# Designing a minibinder for a DUF1499 protein

The target is a DUF1499 domain-containing protein from Bacillaceae.

Target sequence: MNDKKSLEACPSSPNCVSSQSAGEKHNISPISYNSSSDHAYETILKVLNNMSGTKVVEEAKDYIRAECKSKWLKVVSDLEFLIDESKKIIDVRAASRVGYTDLGVNRKRIEYIRQKFIQKV

Starting binder: NPMTTEEEEAAILAEMDEMELEIEIDLARNGLIRMIREGSSSEDILTVANALVKLQTRLAELRAQ

A model of the two together, with the target as the first chain:
Amino acid sequence: MNDKKSLEACPSSPNCVSSQSAGEKHNISPISYNSSSDHAYETILKVLNNMSGTKVVEEAKDYIRAECKSKWLKVVSDLEFLIDESKKIIDVRAASRVGYTDLGVNRKRIEYIRQKFIQKV
Amino acid sequence: NPMTTEEEEAAILAEMDEMELEIEIDLARNGLIRMIREGSSSEDILTVANALVKLQTRLAELRAQ
């Protein structure tokens, strides 16, 4: 039996997106894959490690958390990735802690990661 | 030899691709609008405005290649 953690729900603030949120304001598609879950996991790590200002801060079974910090602004966003092997998806969440990051930036950040993930073998 | 702050910034800019630059430009632009509305100091606003110029300049360089 797989011991999975769900991603935290988005608060009402506009600076959070999650693939597990039901509301259109916060919802975003998960990342689909058709490789092994181990390969998907390693690929997410490669994408995050190649992003400027991004630091992986937690690596657990089927779960990765990273922090994005702007070099020029005092804005920190949290990125979370939760692999669901049965569905062959990576559930995602991106949320800003403080600052003036709006919902559009975190959505762009997840879309960037999706594009880089798809491009990697 | 440890890099200076300026050398670190230049290295970060050189490694960013077009989409990463666009994300940081959006952050800086949204940040400037908020800072002006909230009455931040001219010095703080200028610091972020200068960063925006550097980011936009780097993006233009990438697109010209």
């Amino acid at each position: 039996m797989n011991d999975k953690k769900s991603l935290e729900a988005c608060p009402s603030s506009p600076n959070c997106v999650s693939s597990q949120s039901a509301g259109e304001k916060h919802n975003i598609s998960p990342i689909s894959y058709n490789s092994s879950s181990d390969h998907a996991y390693e690929t997410i790590l490669k994408v995050l490690n190649n992003m400027s200002g991004t630091k992986v801060v937690e690596e657990a079974k089927d779960y990765i958390r990273a922090e994005c910090k702007s070099k020029w602004l005092k804005v920190v966003s949290d990125l979370e990735f939760l692999i669901d092997e049965s569905k062959k998806i990576i559930d995602v969440r991106a949320a800003s802690r403080v600052g003036y990051t709006d919902l559009g930036v975190n959505r762009k950040r997840i879309e960037y990661i999706r594009q880089k993930f798809i491009q990697k073998v | 030899n440890p890099m200076t702050t300026e050398e670190e910034e230049a290295a970060i800019l050189a490694e960013m691709d077009e989409m990463e630059l666009e994300i940081e430009i959006d952050l800086a632009r949204n940040g400037l609008i908020r800072m002006i509305r909230e009455g931040s100091s001219s010095e703080d606003i200028l610091t972020v405005a200068n960063a925006l110029v550097k980011l936009q300049t780097r993006l233009a360089e990438l697109r010209a290649q």

All structures and effects on binding are computed, not measured, and reflect a prediction model's judgment of the interface.

## The surface from target W72 to Y100 and Y112

Q: The starting binder is the first parent, meaning the best design so far. What does M16Q/R34H/A51Q do to it?

A: The model finds it less likely to bind. Loop residue M16 rests against target W72, which Q16 only grazes. Q51 still meets W72, and H34 keeps the contact with target Y100. Polar glutamines may suit the tryptophan poorly, though no change is tested alone.

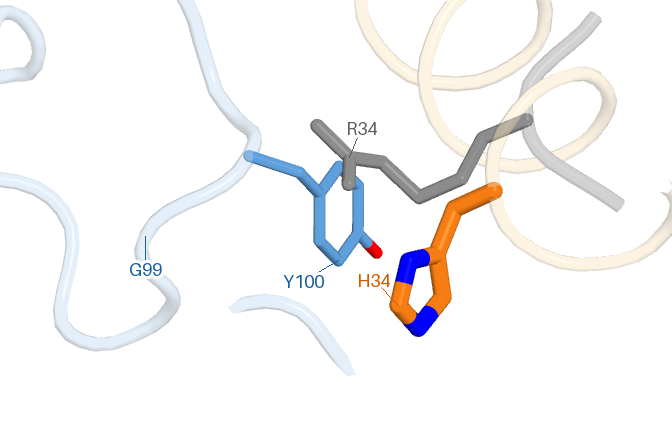
R34H beside target G99 and Y100, with the old side chain gray, the new one orange and target residues blue. Only one of the repeated predictions is pictured each time, with dashes for its possible hydrogen bonds; a bond that most other predictions lack is treated as absent in the text.

Q: What about M19E/E24Q/G31R, all in helix 2?

A: Binding becomes far less likely, by the model, which cannot place the variant reliably. In the parent, M19 lies against target Y112 and Q115, E24 hydrogen-bonds to target S70, and G31 brushes target L73 and Y100. Altered charge at any of these sites could be responsible.

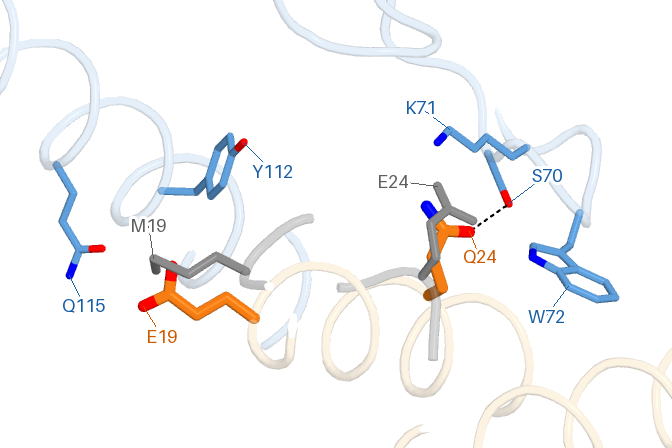
E24Q and M19E with target S70, K71, W72, Y112 and Q115.

Q: How does L13Q/D17M/G31F fare?

A: It is predicted less likely to bind, and its position is uncertain. The parent's L13, in helix 1, touches target W72, while loop residue D17 hydrogen-bonds to target Y112 and pairs with target K116. Methionine cannot form that salt bridge, one possible cost.

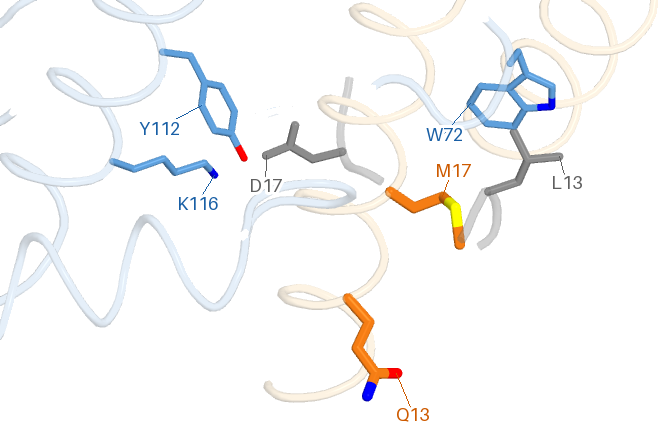
D17M and L13Q, laid onto the parent's pose, with target W72, Y112 and K116.

Q: What follows from E9K/E20A/L27Y?

A: The model judges binding much less likely and finds no dependable arrangement. The changes remove acids that hydrogen-bond to target W72 and the S52 backbone. Tyrosine may also be too bulky where binder L27 meets target T101 and V105.

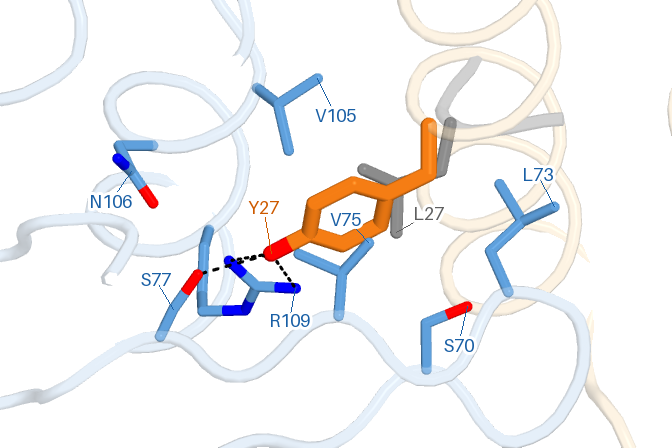
L27Y among target S70, L73, V75, S77, V105, N106 and R109.

Q: And E24Y/A28L, one helical turn apart?

A: This pair is far less likely to bind in the prediction, with no trustworthy placement. The parent's E24 sits against target S70 and W72, and A28 skims target L73. Larger side chains might crowd this stretch.

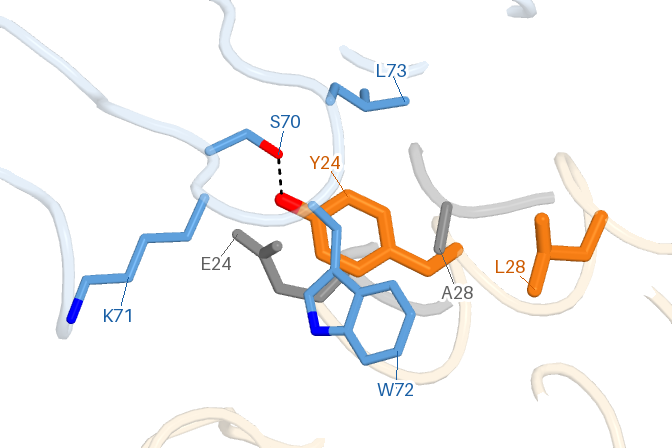
E24Y and A28L facing target S70, K71, W72 and L73.

Q: Does E9Q alone, in helix 1, matter?

A: Yes, the model rates it less likely to bind. Q9 still touches target W72 but loses the hydrogen bond, perhaps because a neutral amide accepts the indole NH less readily than a carboxylate does.

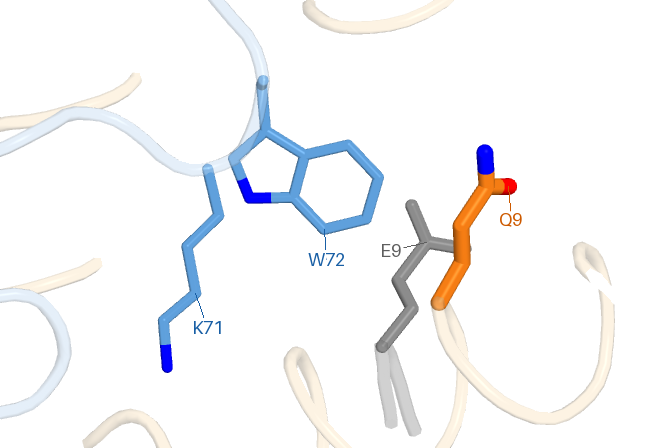
E9Q beside target K71 and W72.

Q: What happens with E24K/R34F in helix 2?

A: The predicted chance of binding falls sharply, leaving the geometry unresolved. Lysine cannot accept a hydrogen bond from target S70 as E24 can. Replacing binder R34, which leans on target Y100, may also contribute.

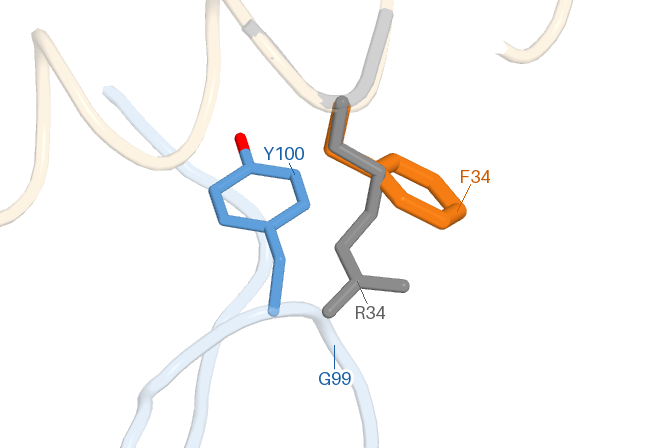
R34F, laid onto the parent's pose, with target G99 and Y100.

Q: What about R34K by itself?

A: By the model, binding is about as likely as before, so the parent stays. Lysine lies against target Y100 as arginine does, suggesting that either long, positive side chain serves.

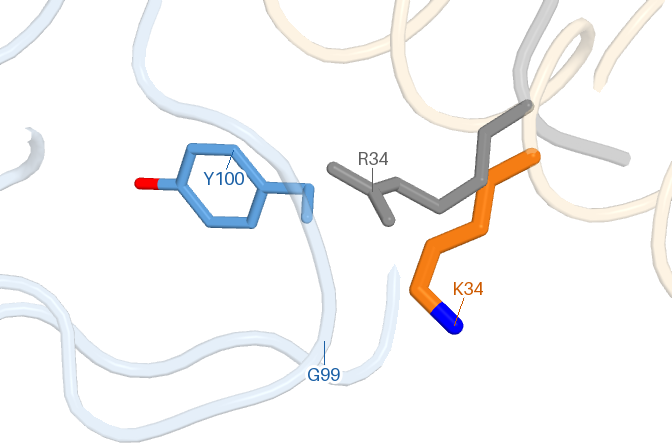
R34K next to target G99 and Y100.

## Helix 3 and its neighbours

Q: How does A51L/L55M in helix 3 compare?

A: The variant is modelled as less likely to bind. Both positions still touch target W72, but binder E9 loses its hydrogen bond to that ring, and binder D17 its salt bridge to target K116. Reshaping the tryptophan's surroundings may disturb contacts farther away.

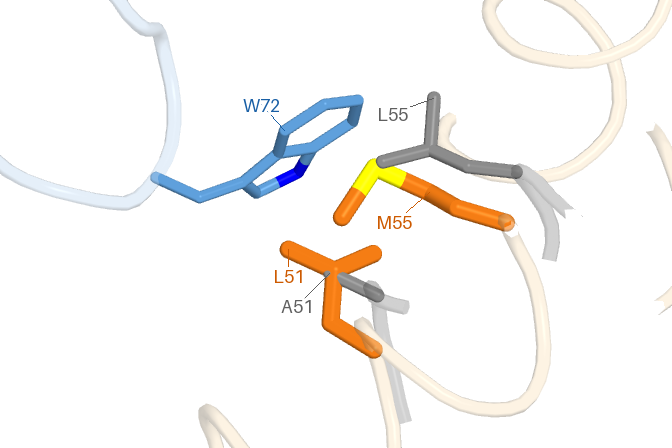
A51L and L55M around target W72.

Q: What if I12V/E20D/I23V shortens side chains in helices 1 and 2?

A: The model makes binding less likely and settles on no clear placement. In the parent, I12 reaches target K71, E20 target S52 and Y112, and I23 target K108. Lost reach is plausible, but cannot be pinned on one position.

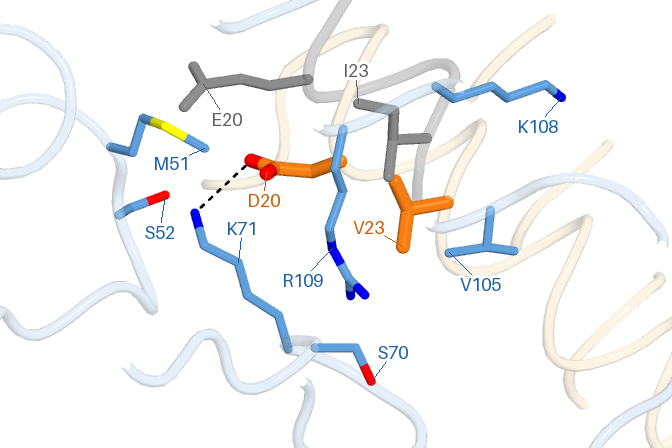
E20D and I23V with target M51, S52, S70, K71, V105, K108 and R109.

Q: Where does L27M/G31A/L55E lead?

A: To a design predicted less likely to bind, with uncertain contacts. L55E puts a charge where leucine covers target W72, which may be costly. Changing binder L27, beside target T101 and V105, could matter too.

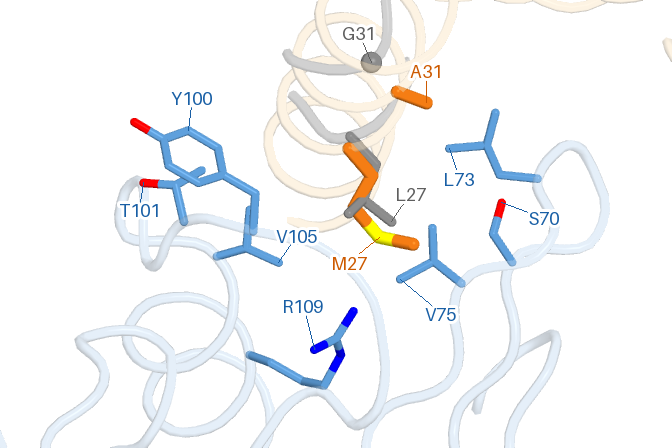
L27M and G31A with target S70, L73, V75, Y100, T101, V105 and R109.

Q: What is the effect of L27I/A51R?

A: Binding is computed to be much less likely, and no reliable complex emerges. Isoleucine branches nearer the backbone and may fit target V105 differently, while arginine brings bulk and charge to alanine's place beside target W72. The trial cannot separate these effects.

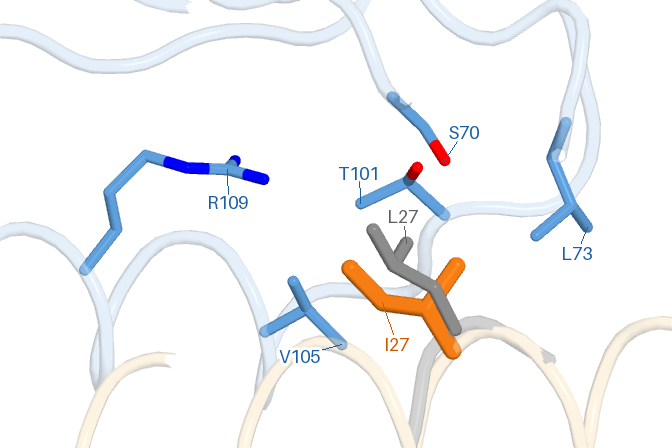
L27I, laid onto the parent's pose, with target S70, L73, T101, V105 and R109.

## Helix 2 and the loop before it

Q: What do the prolines of D17P/E20P do?

A: They leave the predicted likelihood of binding roughly unchanged, and the starting design remains the parent. The side-chain bonds to target S52, Y112 and K116 disappear, although P20 rests on target Y112 and P17 grazes it. Those bonds may be dispensable, and proline often suits loops and helix starts.

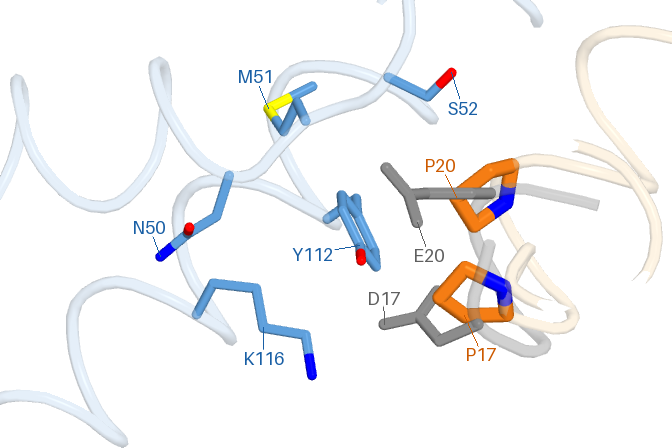
E20P and D17P near target N50, M51, S52, Y112 and K116.

Q: What comes of E24D, which removes one methylene?

A: The design is more likely to bind, by the model, and becomes the parent. D24 keeps the hydrogen bond to target S70 and adds others to the backbone of target K71, W72 and L73. The shorter acid apparently sits well against that loop's NH groups.

The binder also shifts, bringing I12 onto target W72, M16 onto target K71 and I23 onto target V105. Binder E9 and D17 give up their polar bonds.

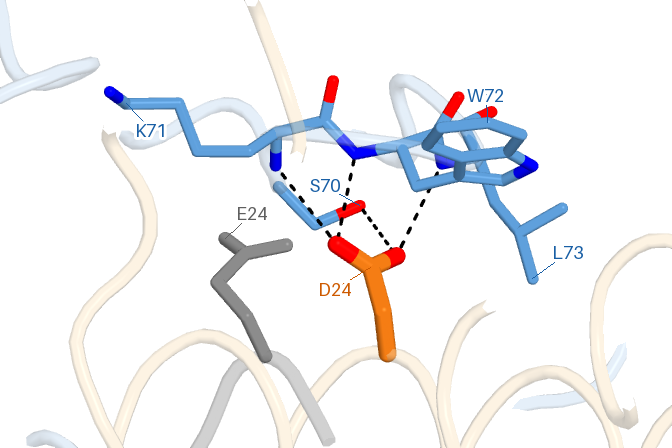
E24D with target S70, K71, W72 and L73.

Q: With D24 in place, how does M19F/G31I do?

A: The model finds binding more likely, and both changes carry forward. Where M19 touches target Y112, F19 also meets target K108 and R109, plausibly laying its ring along their aliphatic stems. I31 only brushes target L73, and binder E20 gains a hydrogen bond to target S52. The contacts point toward F19, but neither change is isolated.

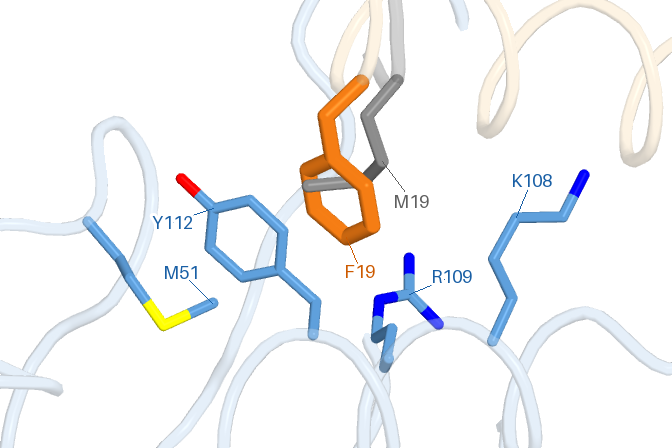
M19F among target M51, K108, R109 and Y112.

Q: What does E20D/I31Y/V48M do to this parent?

A: It is predicted more likely to bind, and all the changes are kept. D20 trades the hydrogen bond with target S52 for a salt bridge with target K71. Y31 covers target L73 and V75, and M48 reaches target L73 from helix 3, where the parent's valine has no consistent contact. Charge pairing and fuller hydrophobic cover may share the credit. E20D also appears in an unfavorable earlier trial, so the accompanying residues seem to matter.

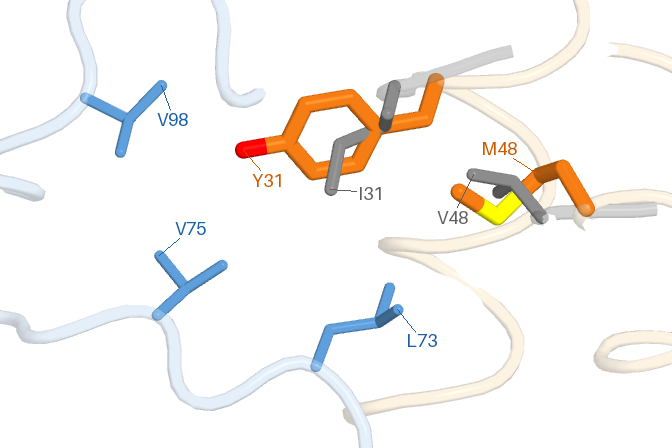
I31Y and V48M with target L73, V75 and V98.

## The whole interface

The best design carries M19F/E20D/E24D/G31Y/V48M. The model is confident of its interface and rates it far more likely to bind than the start.

Final binder: NPMTTEEEEAAILAEMDEFDLEIDIDLARNYLIRMIREGSSSEDILTMANALVKLQTRLAELRAQ

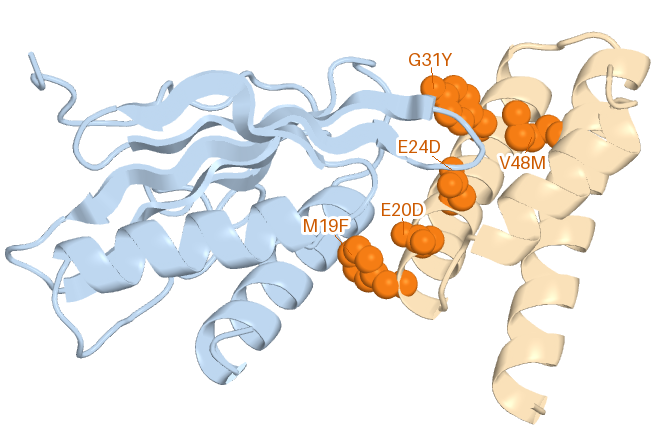
The final complex, with the target pale blue, the binder pale orange and side chains that differ from the start as orange spheres.

The predictions favor a binder that grips the target's S70 to L73 stretch. The clearest preference is for aspartate at binder position 24, bonding to the target's serine and loop backbone. Target W72 is surrounded by the binder's nonpolar I12, L13, M16, A51 and L55, along with E9 and K54. As a group, binder D20, Y31 and M48 supply an acid for target K71 and large side chains for the target's L73 and V75 patch.

Along the target's helix from V105 to Y112, the favored design presents hydrophobic F19, I23 and L27, with D26 pairing with target K108. Binder position 34 can offer arginine or lysine to target Y100.

The predictions discourage E9Q, at least in the starting design. More tentatively, since these changes come only in combinations, they argue against losing the acid at binder position 24, replacing L27, or making the nonpolar residues around target W72 polar or charged.